Client: The target is a pterin-binding domain-containing protein.

Target sequence: MEQTKRLLMTFKTTDNKKVSLSVDNPREDITESEIKDAMDLVVSKNIFAPNGADIISVVEAKVVVTDTTSYDLEL

Starting minibinder: SEEFKVISMEEMLRQSFKKAKRRFIEAKKEAGGEVDESVPIEEASNKEVAEAFSFLIKNEKSPLFRAIMRQFKEAHKMLYGYSSSQ

In silico complex, binder last:
């Protein structure tokens, strides 16, 4: 059984839509404070403009876990 | 019905290209990096943009923010990466 994790960070843009970015394999001990700080930097640096709209605020963050079951067909 | 959108870093970069280029160069300058202001931002090469990515990564202490920028830098390299030839 294999588990993969990604951190999904959701932002709001000036056109009142939401956009999410993901980071693979977040640290097991990552804290809410670390996540908030990084998302605040994304907003303040203002590098991205999805659909031509600036990212203006933080909405939420979540860890998405994907379980993969592999079948060994070594024949 | 859902306004929620998940966008890949490649598509984010494609949609943000000119703005992202400007912002990376501006952010490097704000953080004290050297920028040749005699060259219009639209003439900044992909190498100069990649250097701005690297500068921002080095100057931000947040490991998660650095990881985000590293993923964006990889997407930039994939979309506008250099061949070994001219």
């Amino acid at each position: 059984m294999e588990q993969t994790k990604r951190l999904l960070m959701t932002f709001k843009t000036t056109d009142n839509k939401k956009v999410s970015l993901s980071v693979d394999n977040p640290r097991e001990d990552i804290t809410e404070s670390e996540i908030k700080d990084a998302m605040d930097l994304v907003v303040s640096k203002n590098i991205f403009a999805p659909n031509g709209a600036d990212i203006i605020s933080v909405v939420e963050a979540k860890v998405v876990v994907t379980d993969t079951t592999s079948y060994d067909l070594e024949l | 019905s859902e306004e929620f959108k998940v966008i890949s870093m490649e598509e984010m970069l494609r949609q943000s290209f000119k703005k992202a280029k400007r912002r990376f160069i501006e952010a490097k300058k704000e953080a004290g990096g050297e920028v040749d202001e005699s060259v219009p931002i639209e003439e900044a090469s992909n190498k100069e943009v990649a250097e701005a990515f690297s500068f921002l990564i080095k100057n931000e202490k947040s490991p998660l923010f650095r990881a985000i920028m590293r993923q964006f830098k990889e997407a930039h390299k994939m979309l506008y990466g250099y061949s070994s030839s001219q």

Consultant: Every structure and outcome here is a prediction, and none is an experimental measurement.

Client: In what direction, if any, would the binder mutations A20L+M69Y move binding?

Consultant: Downward, by prediction. L20 gains packing against target I47, but Y69 loses methionine's contacts with target I47 and F48, and binder R23 and F24 also leave target I47. The rigid ring may fit this hydrophobic patch poorly. The starting design remains the template, the best so far, on which each step builds.

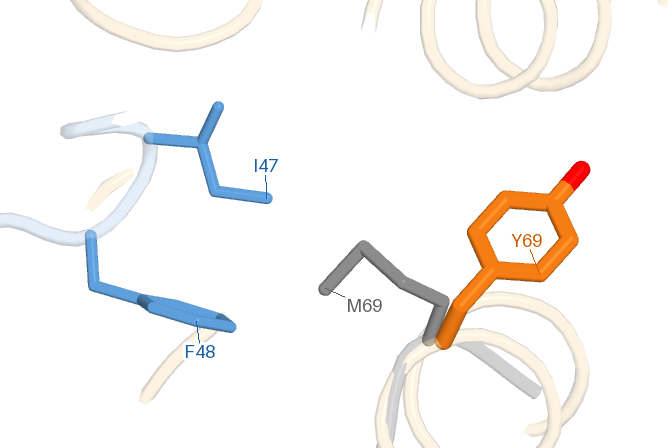
M69Y beside target I47 and F48, with the old side chain gray, the new one orange and target residues blue. Throughout, dashed lines are the polar contacts of just the one model drawn; the text counts only contacts that most of the models share.

Client: Does I7L+A67L push affinity up or down?

Consultant: Up, in the prediction, and both mutations enter the template. Binder L7 still rests on target V19 and extends its backbone hydrogen bonding from target S20 to include S22. L67 packs against target V23, which alanine hardly reached. Either longer strand pairing or added hydrophobic burial could be responsible.

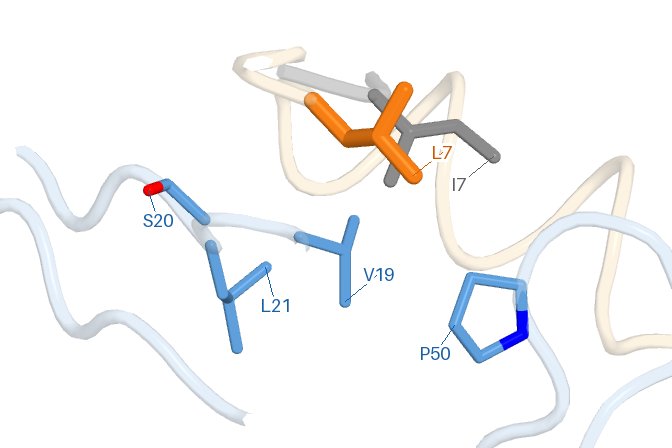
I7L with target V19, S20, L21 and P50.

Client: Following L7S+P63Y, how does the binder compare with the template?

Consultant: It is predicted to bind worse. Y63 gains contacts with target R27 and I30, but S7 loses leucine's packing and backbone bonds, and binder K5 and V6 release target S20. A hydrophobic side chain at position 7 probably steadies the paired strands.

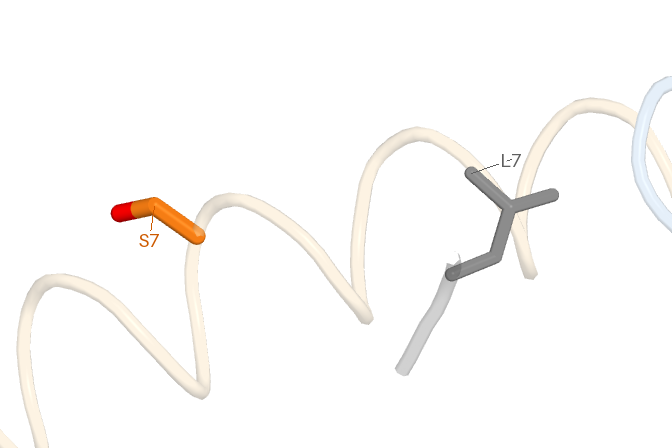
L7S, with the old binder laid onto the new pose.

Client: What does F4L+K5G do to the strength of the complex?

Consultant: Nothing notable is predicted, so the template stays. Position 4 moves its packing from target K18 to V19, and G5 keeps the hydrogen bond to target S20. That bond joins two backbones, so it needs no lysine side chain.

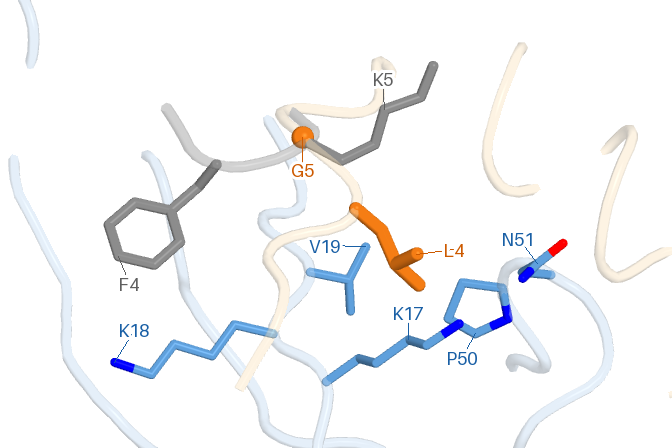
F4L+K5G near target K18 and V19, with the old binder laid onto the new pose.

Client: Which way, if any, would E60D+F72M move binding?

Consultant: Predicted binding stays put, and neither is kept. The shorter D60 loses the salt bridge to target K45, while M72 takes over phenylalanine's contact with target F48. The bridge seems dispensable, as does an aromatic ring at 72.

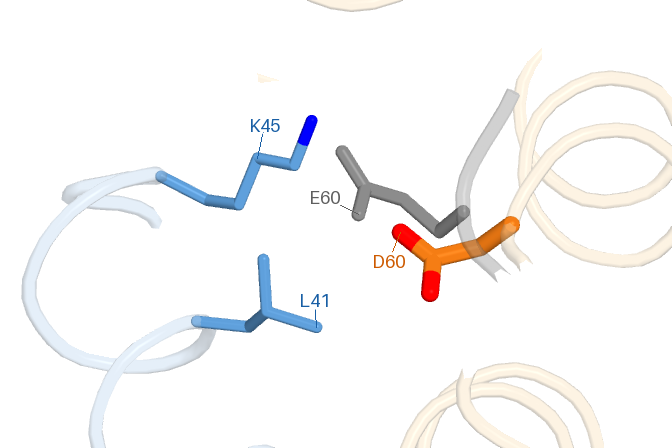
E60D beside target L41 and K45.

Client: What is your view on Q15V+S16G+Q71Y: affinity up or down?

Consultant: Far down, by prediction. In the template, Q15, S16 and Q71 hydrogen-bond to the backbone of target N51, A49 and D24, respectively. Valine and glycine cannot make such side-chain bonds, which may matter, but the variant cannot be placed reliably, so its contacts are unknown.

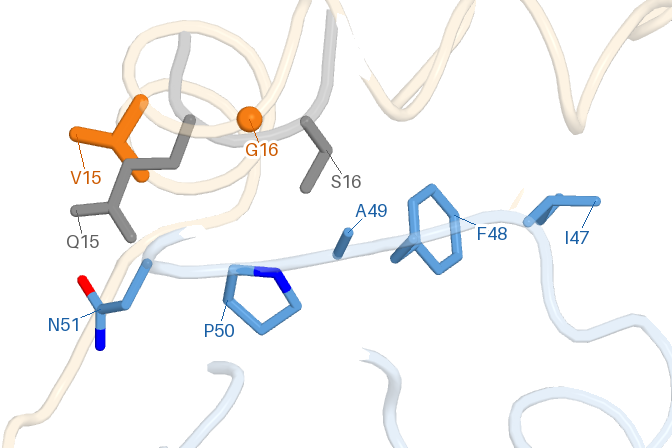
Q15V+S16G by the target loop from I47 to N51.

Client: How does P40E+L64M compare with the template?

Consultant: Its computed binding is worse. Position 40 makes no lasting contact either way. M64 keeps target L7 and A38 but exchanges target E34 and I35 for V23 and I30. Branched leucine may fit better against the target's helix.

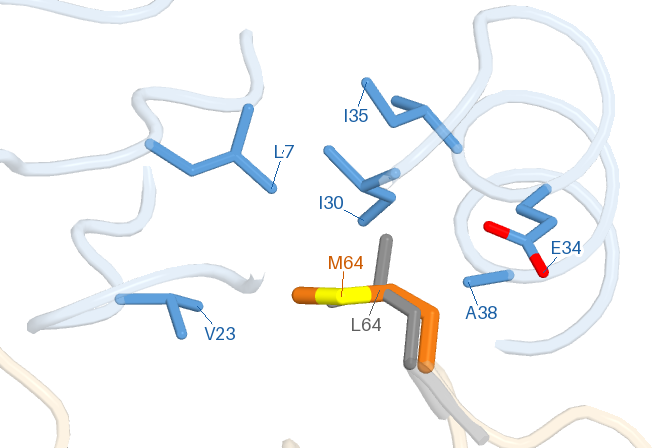
L64M among target L7, V23, I30, E34, I35 and A38.

Client: What does F4E+K5E do to the complex?

Consultant: Weakens it, as modelled. E4 loses the packing on target K18, although E5 keeps its backbone bond. Binder K19 also loses target N46 and I47. Since F4L+K5G is tolerated, the added negative charge is a likelier cause than the missing side chains.

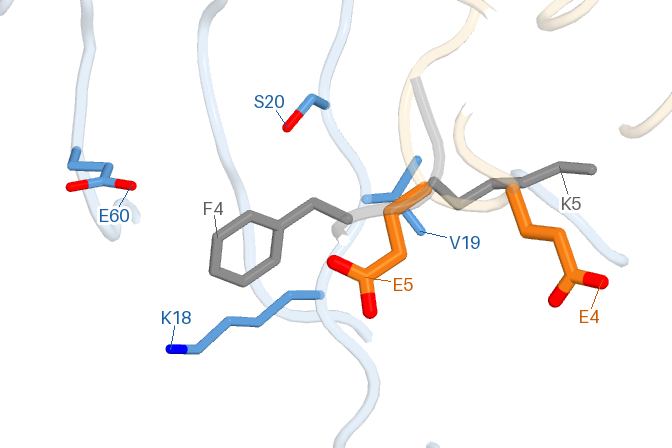
F4E+K5E with target K18, V19, S20 and E60.

Client: In what direction would F4M+E60G+F72D move binding?

Consultant: Steeply downward, by prediction, and the binder shifts. M4 packs on target T10 and K18, but G60 loses the salt bridge and D72 leaves target F48. An earlier step tolerates losing that bridge, so suspicion falls on placing a charge against hydrophobic target F48.

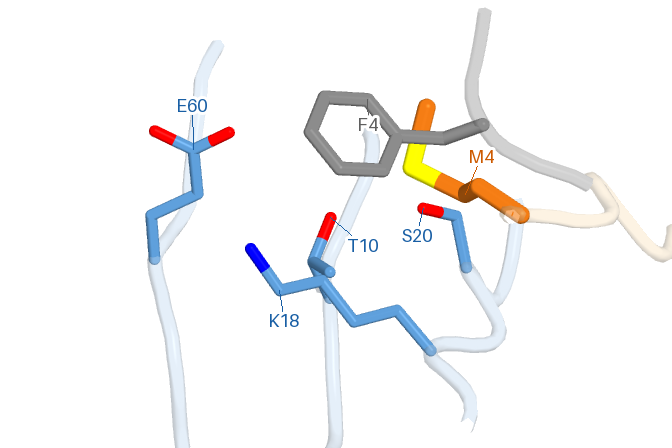
F4M with target T10, K18, S20 and E60.

Client: Would F24L+A27L raise or lower affinity?

Consultant: It is predicted to raise it greatly, and both join the template. L24 only grazes target I47, where phenylalanine packed, but L27 reaches target K45 and I47, which alanine did not. Leucine plausibly covers both the isoleucine and the hydrocarbon stem of the lysine, though neither mutation is tested alone.

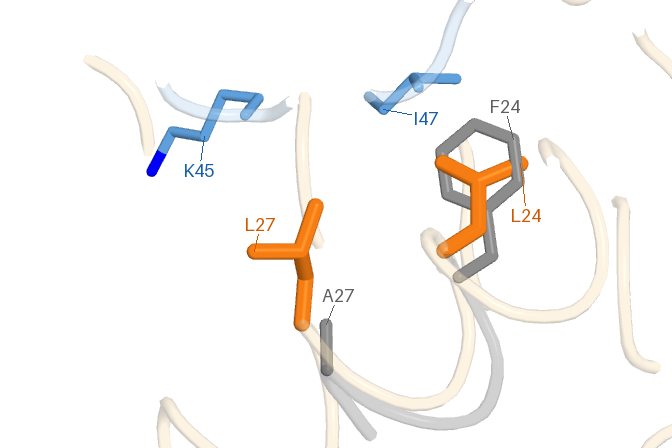
F24L+A27L beside target K45 and I47.

Client: Following K19G+L56I, how does binding compare?

Consultant: It is expected to be worse. K19 lies along target N46 through A49, making hydrogen bonds there and a salt bridge to target D54. Glycine loses all of this. I56 gives up only marginal contacts, so the lysine is probably the greater loss.

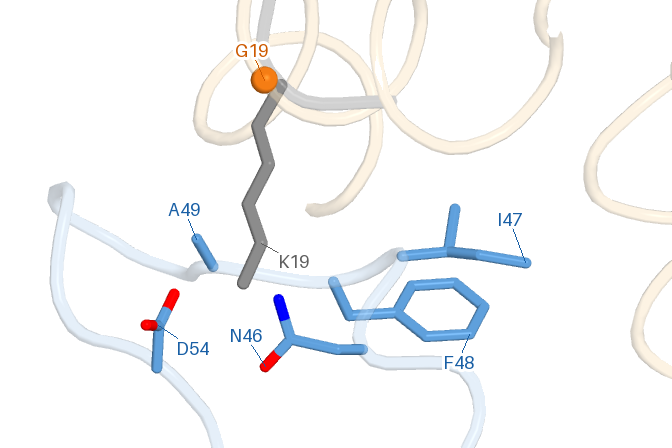
K19G with target N46 through A49 and D54.

Client: What does K19L+L56Y+E60R do to binding strength?

Consultant: Weakens it greatly, in the prediction. L19 retains only target A49 and cannot replace lysine's polar bonds. Y56 packs on target K45, but R60 puts a positive charge beside that same lysine. Repulsion there may compound the loss at 19.

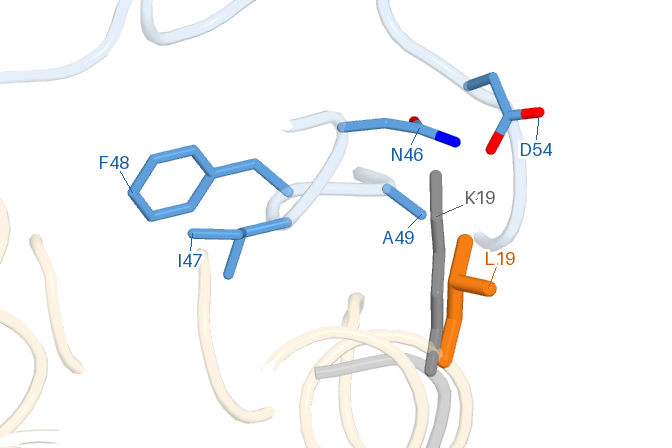
K19L with target N46 through A49 and D54.

Client: Which way would M9Q+F65L move binding?

Consultant: Downward, as computed. Q9 loses target L21, and the smaller L65 keeps target L41 and K45 but not A38 and V42. The binder shifts, and its strand loses contacts with target V19 and S20. Phenylalanine's bulk may help seat it against the target's helix.

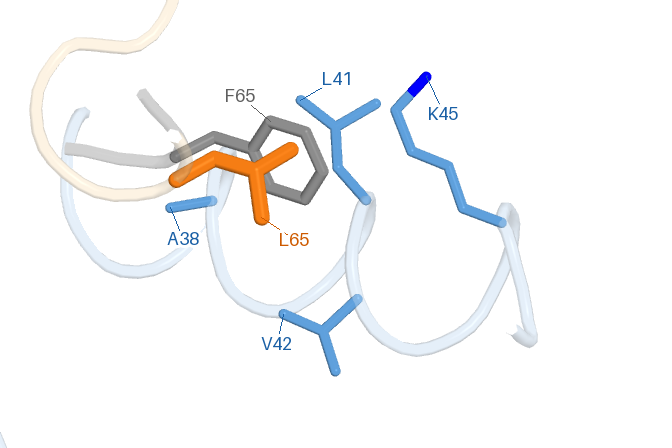
F65L against target A38, L41, V42 and K45.

Client: Does R23E+I68Q push affinity up or down?

Consultant: Down, by prediction. R23 donates hydrogen bonds to the backbone of target K45 and N46, which glutamate cannot do. Q68 keeps target V23 but loses target M9, bringing a polar group into hydrophobic surroundings. Either change could account for the drop.

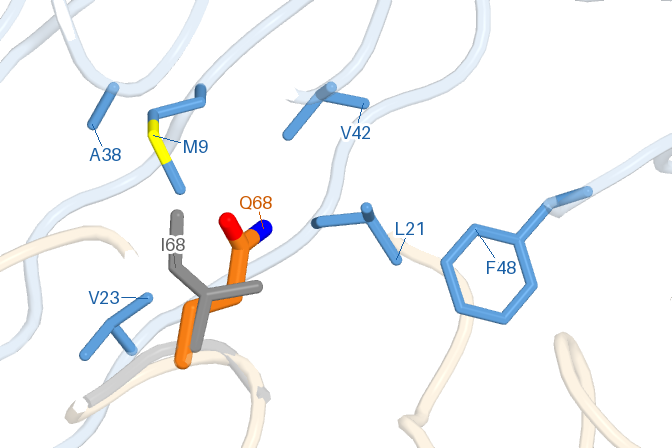
I68Q among target M9, L21, V23, A38, V42 and F48.

Client: With Q15R+L24Y, how does the binder compare with the template?

Consultant: Modelled binding is worse. R15 bonds to the backbone of target P50 instead of N51, and Y24 packs on target I47. Elsewhere, S16 loses packing on target A49, and I68 on target V23. These mixed changes point to no clear cause.

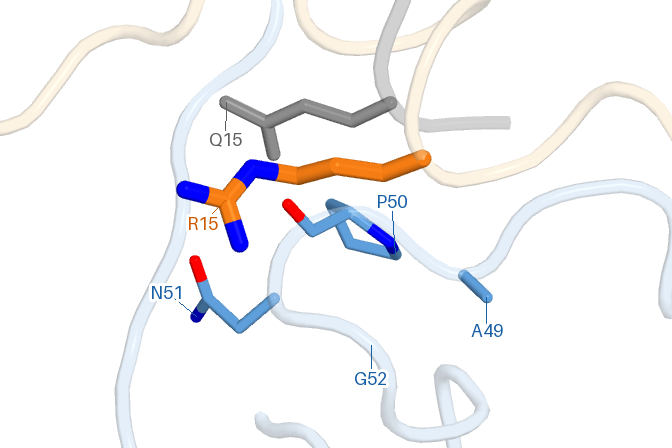
Q15R beside target A49, P50, N51 and G52.

Client: What does E3D+L27V do to the strength of the complex?

Consultant: Little is predicted to change, so the template stands. Position 3 loses only a glancing contact with target K18. V27 leaves target I47 but keeps K45, suggesting that a smaller hydrophobic residue suffices if it reaches that lysine.

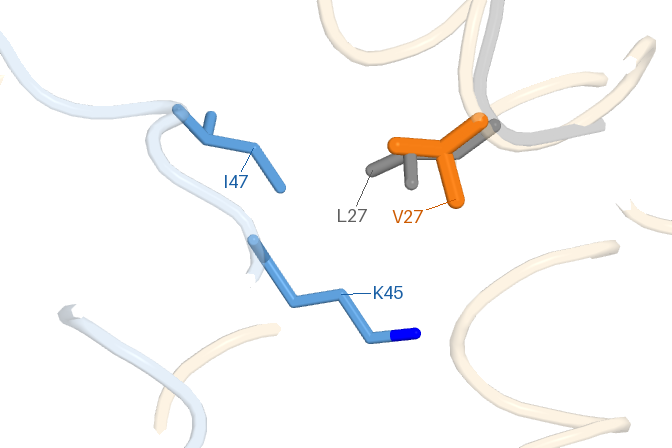
L27V beside target K45 and I47.

Client: In what direction, if any, would F4T+R23F move binding?

Consultant: Downward, as modelled. T4 packs on target K18 and V19. F23 lies against target N46 and I47 but lacks arginine's hydrogen bonds to the backbone. As with E23, packing alone appears not to replace them.

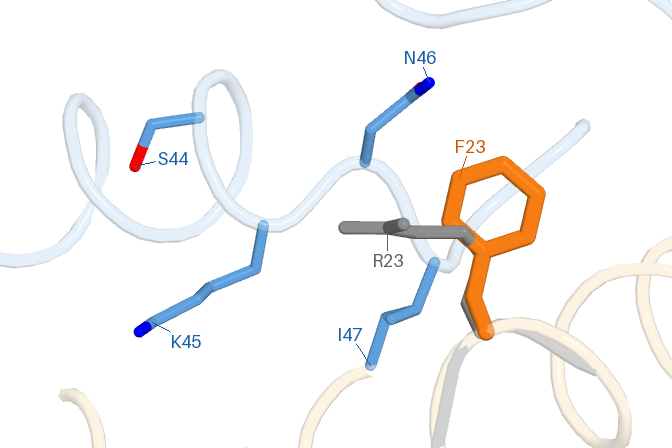
R23F with target S44, K45, N46 and I47.

Client: In your opinion, does M9P+N46G+F72I send affinity up or down?

Consultant: Up, by prediction, and all three are kept. P9 only brushes target L21, where methionine packed, binder position 46 stays out of contact, and I72 retains target F48. Meanwhile A20 gains a backbone bond with target I47, L56 packs on target K45 and M69 on target F48, though L67 leaves target V23. The helices may settle better around the target loop, but no single mutation can be credited.

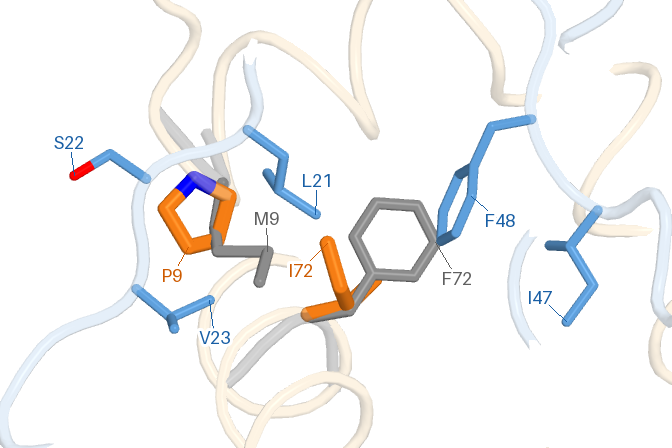
M9P+F72I with target L21, S22, V23, I47 and F48.

Client: Following M12T+S16I+R23Y, how does binding compare?

Consultant: It is predicted to be far worse, with no dependable placement of the binder. In the template, M12 packs on target L21, F48 and P50, while S16 and R23 bond to the target loop's backbone. Threonine offers less hydrophobic surface, isoleucine may crowd the loop, and tyrosine is unlikely to reproduce arginine's bonds.

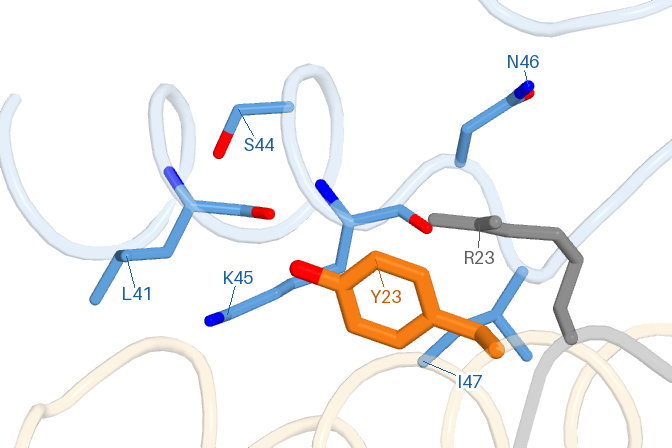
R23Y near target L41 and S44 through I47, with the variant laid onto the earlier design's pose.

Client: Which design is best overall?

Consultant: The one carrying I7L+M9P+F24L+A27L+N46G+A67L+F72I. It is predicted to bind far better than the start, with a confidently modelled interface.

Final sequence: SEEFKVLSPEEMLRQSFKKAKRRLIELKKEAGGEVDESVPIEEASGKEVAEAFSFLIKNEKSPLFRLIMRQIKEAHKMLYGYSSSQ

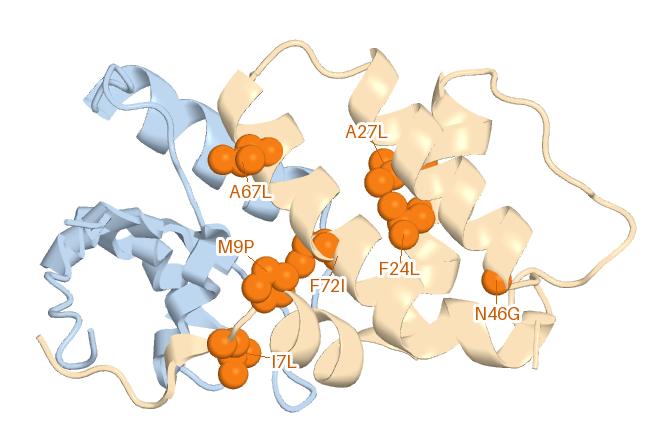
The final complex, with the target pale blue, the binder pale orange and side chains that differ from the start as orange spheres.

Client: What does this target want from a binder?

Consultant: The predictions favor a binder that surrounds the target loop from N46 to N51. Binder Q15, S16, K19 and R23 supply hydrogen bonds to its backbone, with K19 also pairing with target D54. Hydrophobic M12, L27, M69 and I72 cover target I47 and F48. Alongside these, they favor leucine at binder position 7, on a strand paired with target S20 and S22, L64 and F65 against the target's helix, and I68 on target M9 and V23.

Binder positions 4, 5 and 60 appear more forgiving, but the predictions disfavor a pair of acids at 4 and 5 or a positive charge facing target K45. They also argue against polar residues at 7, 68 and 72, tyrosine at 69, and trading hydrogen-bond donors along the loop for packing alone. Because the mutations come in groups, each preference remains an inference.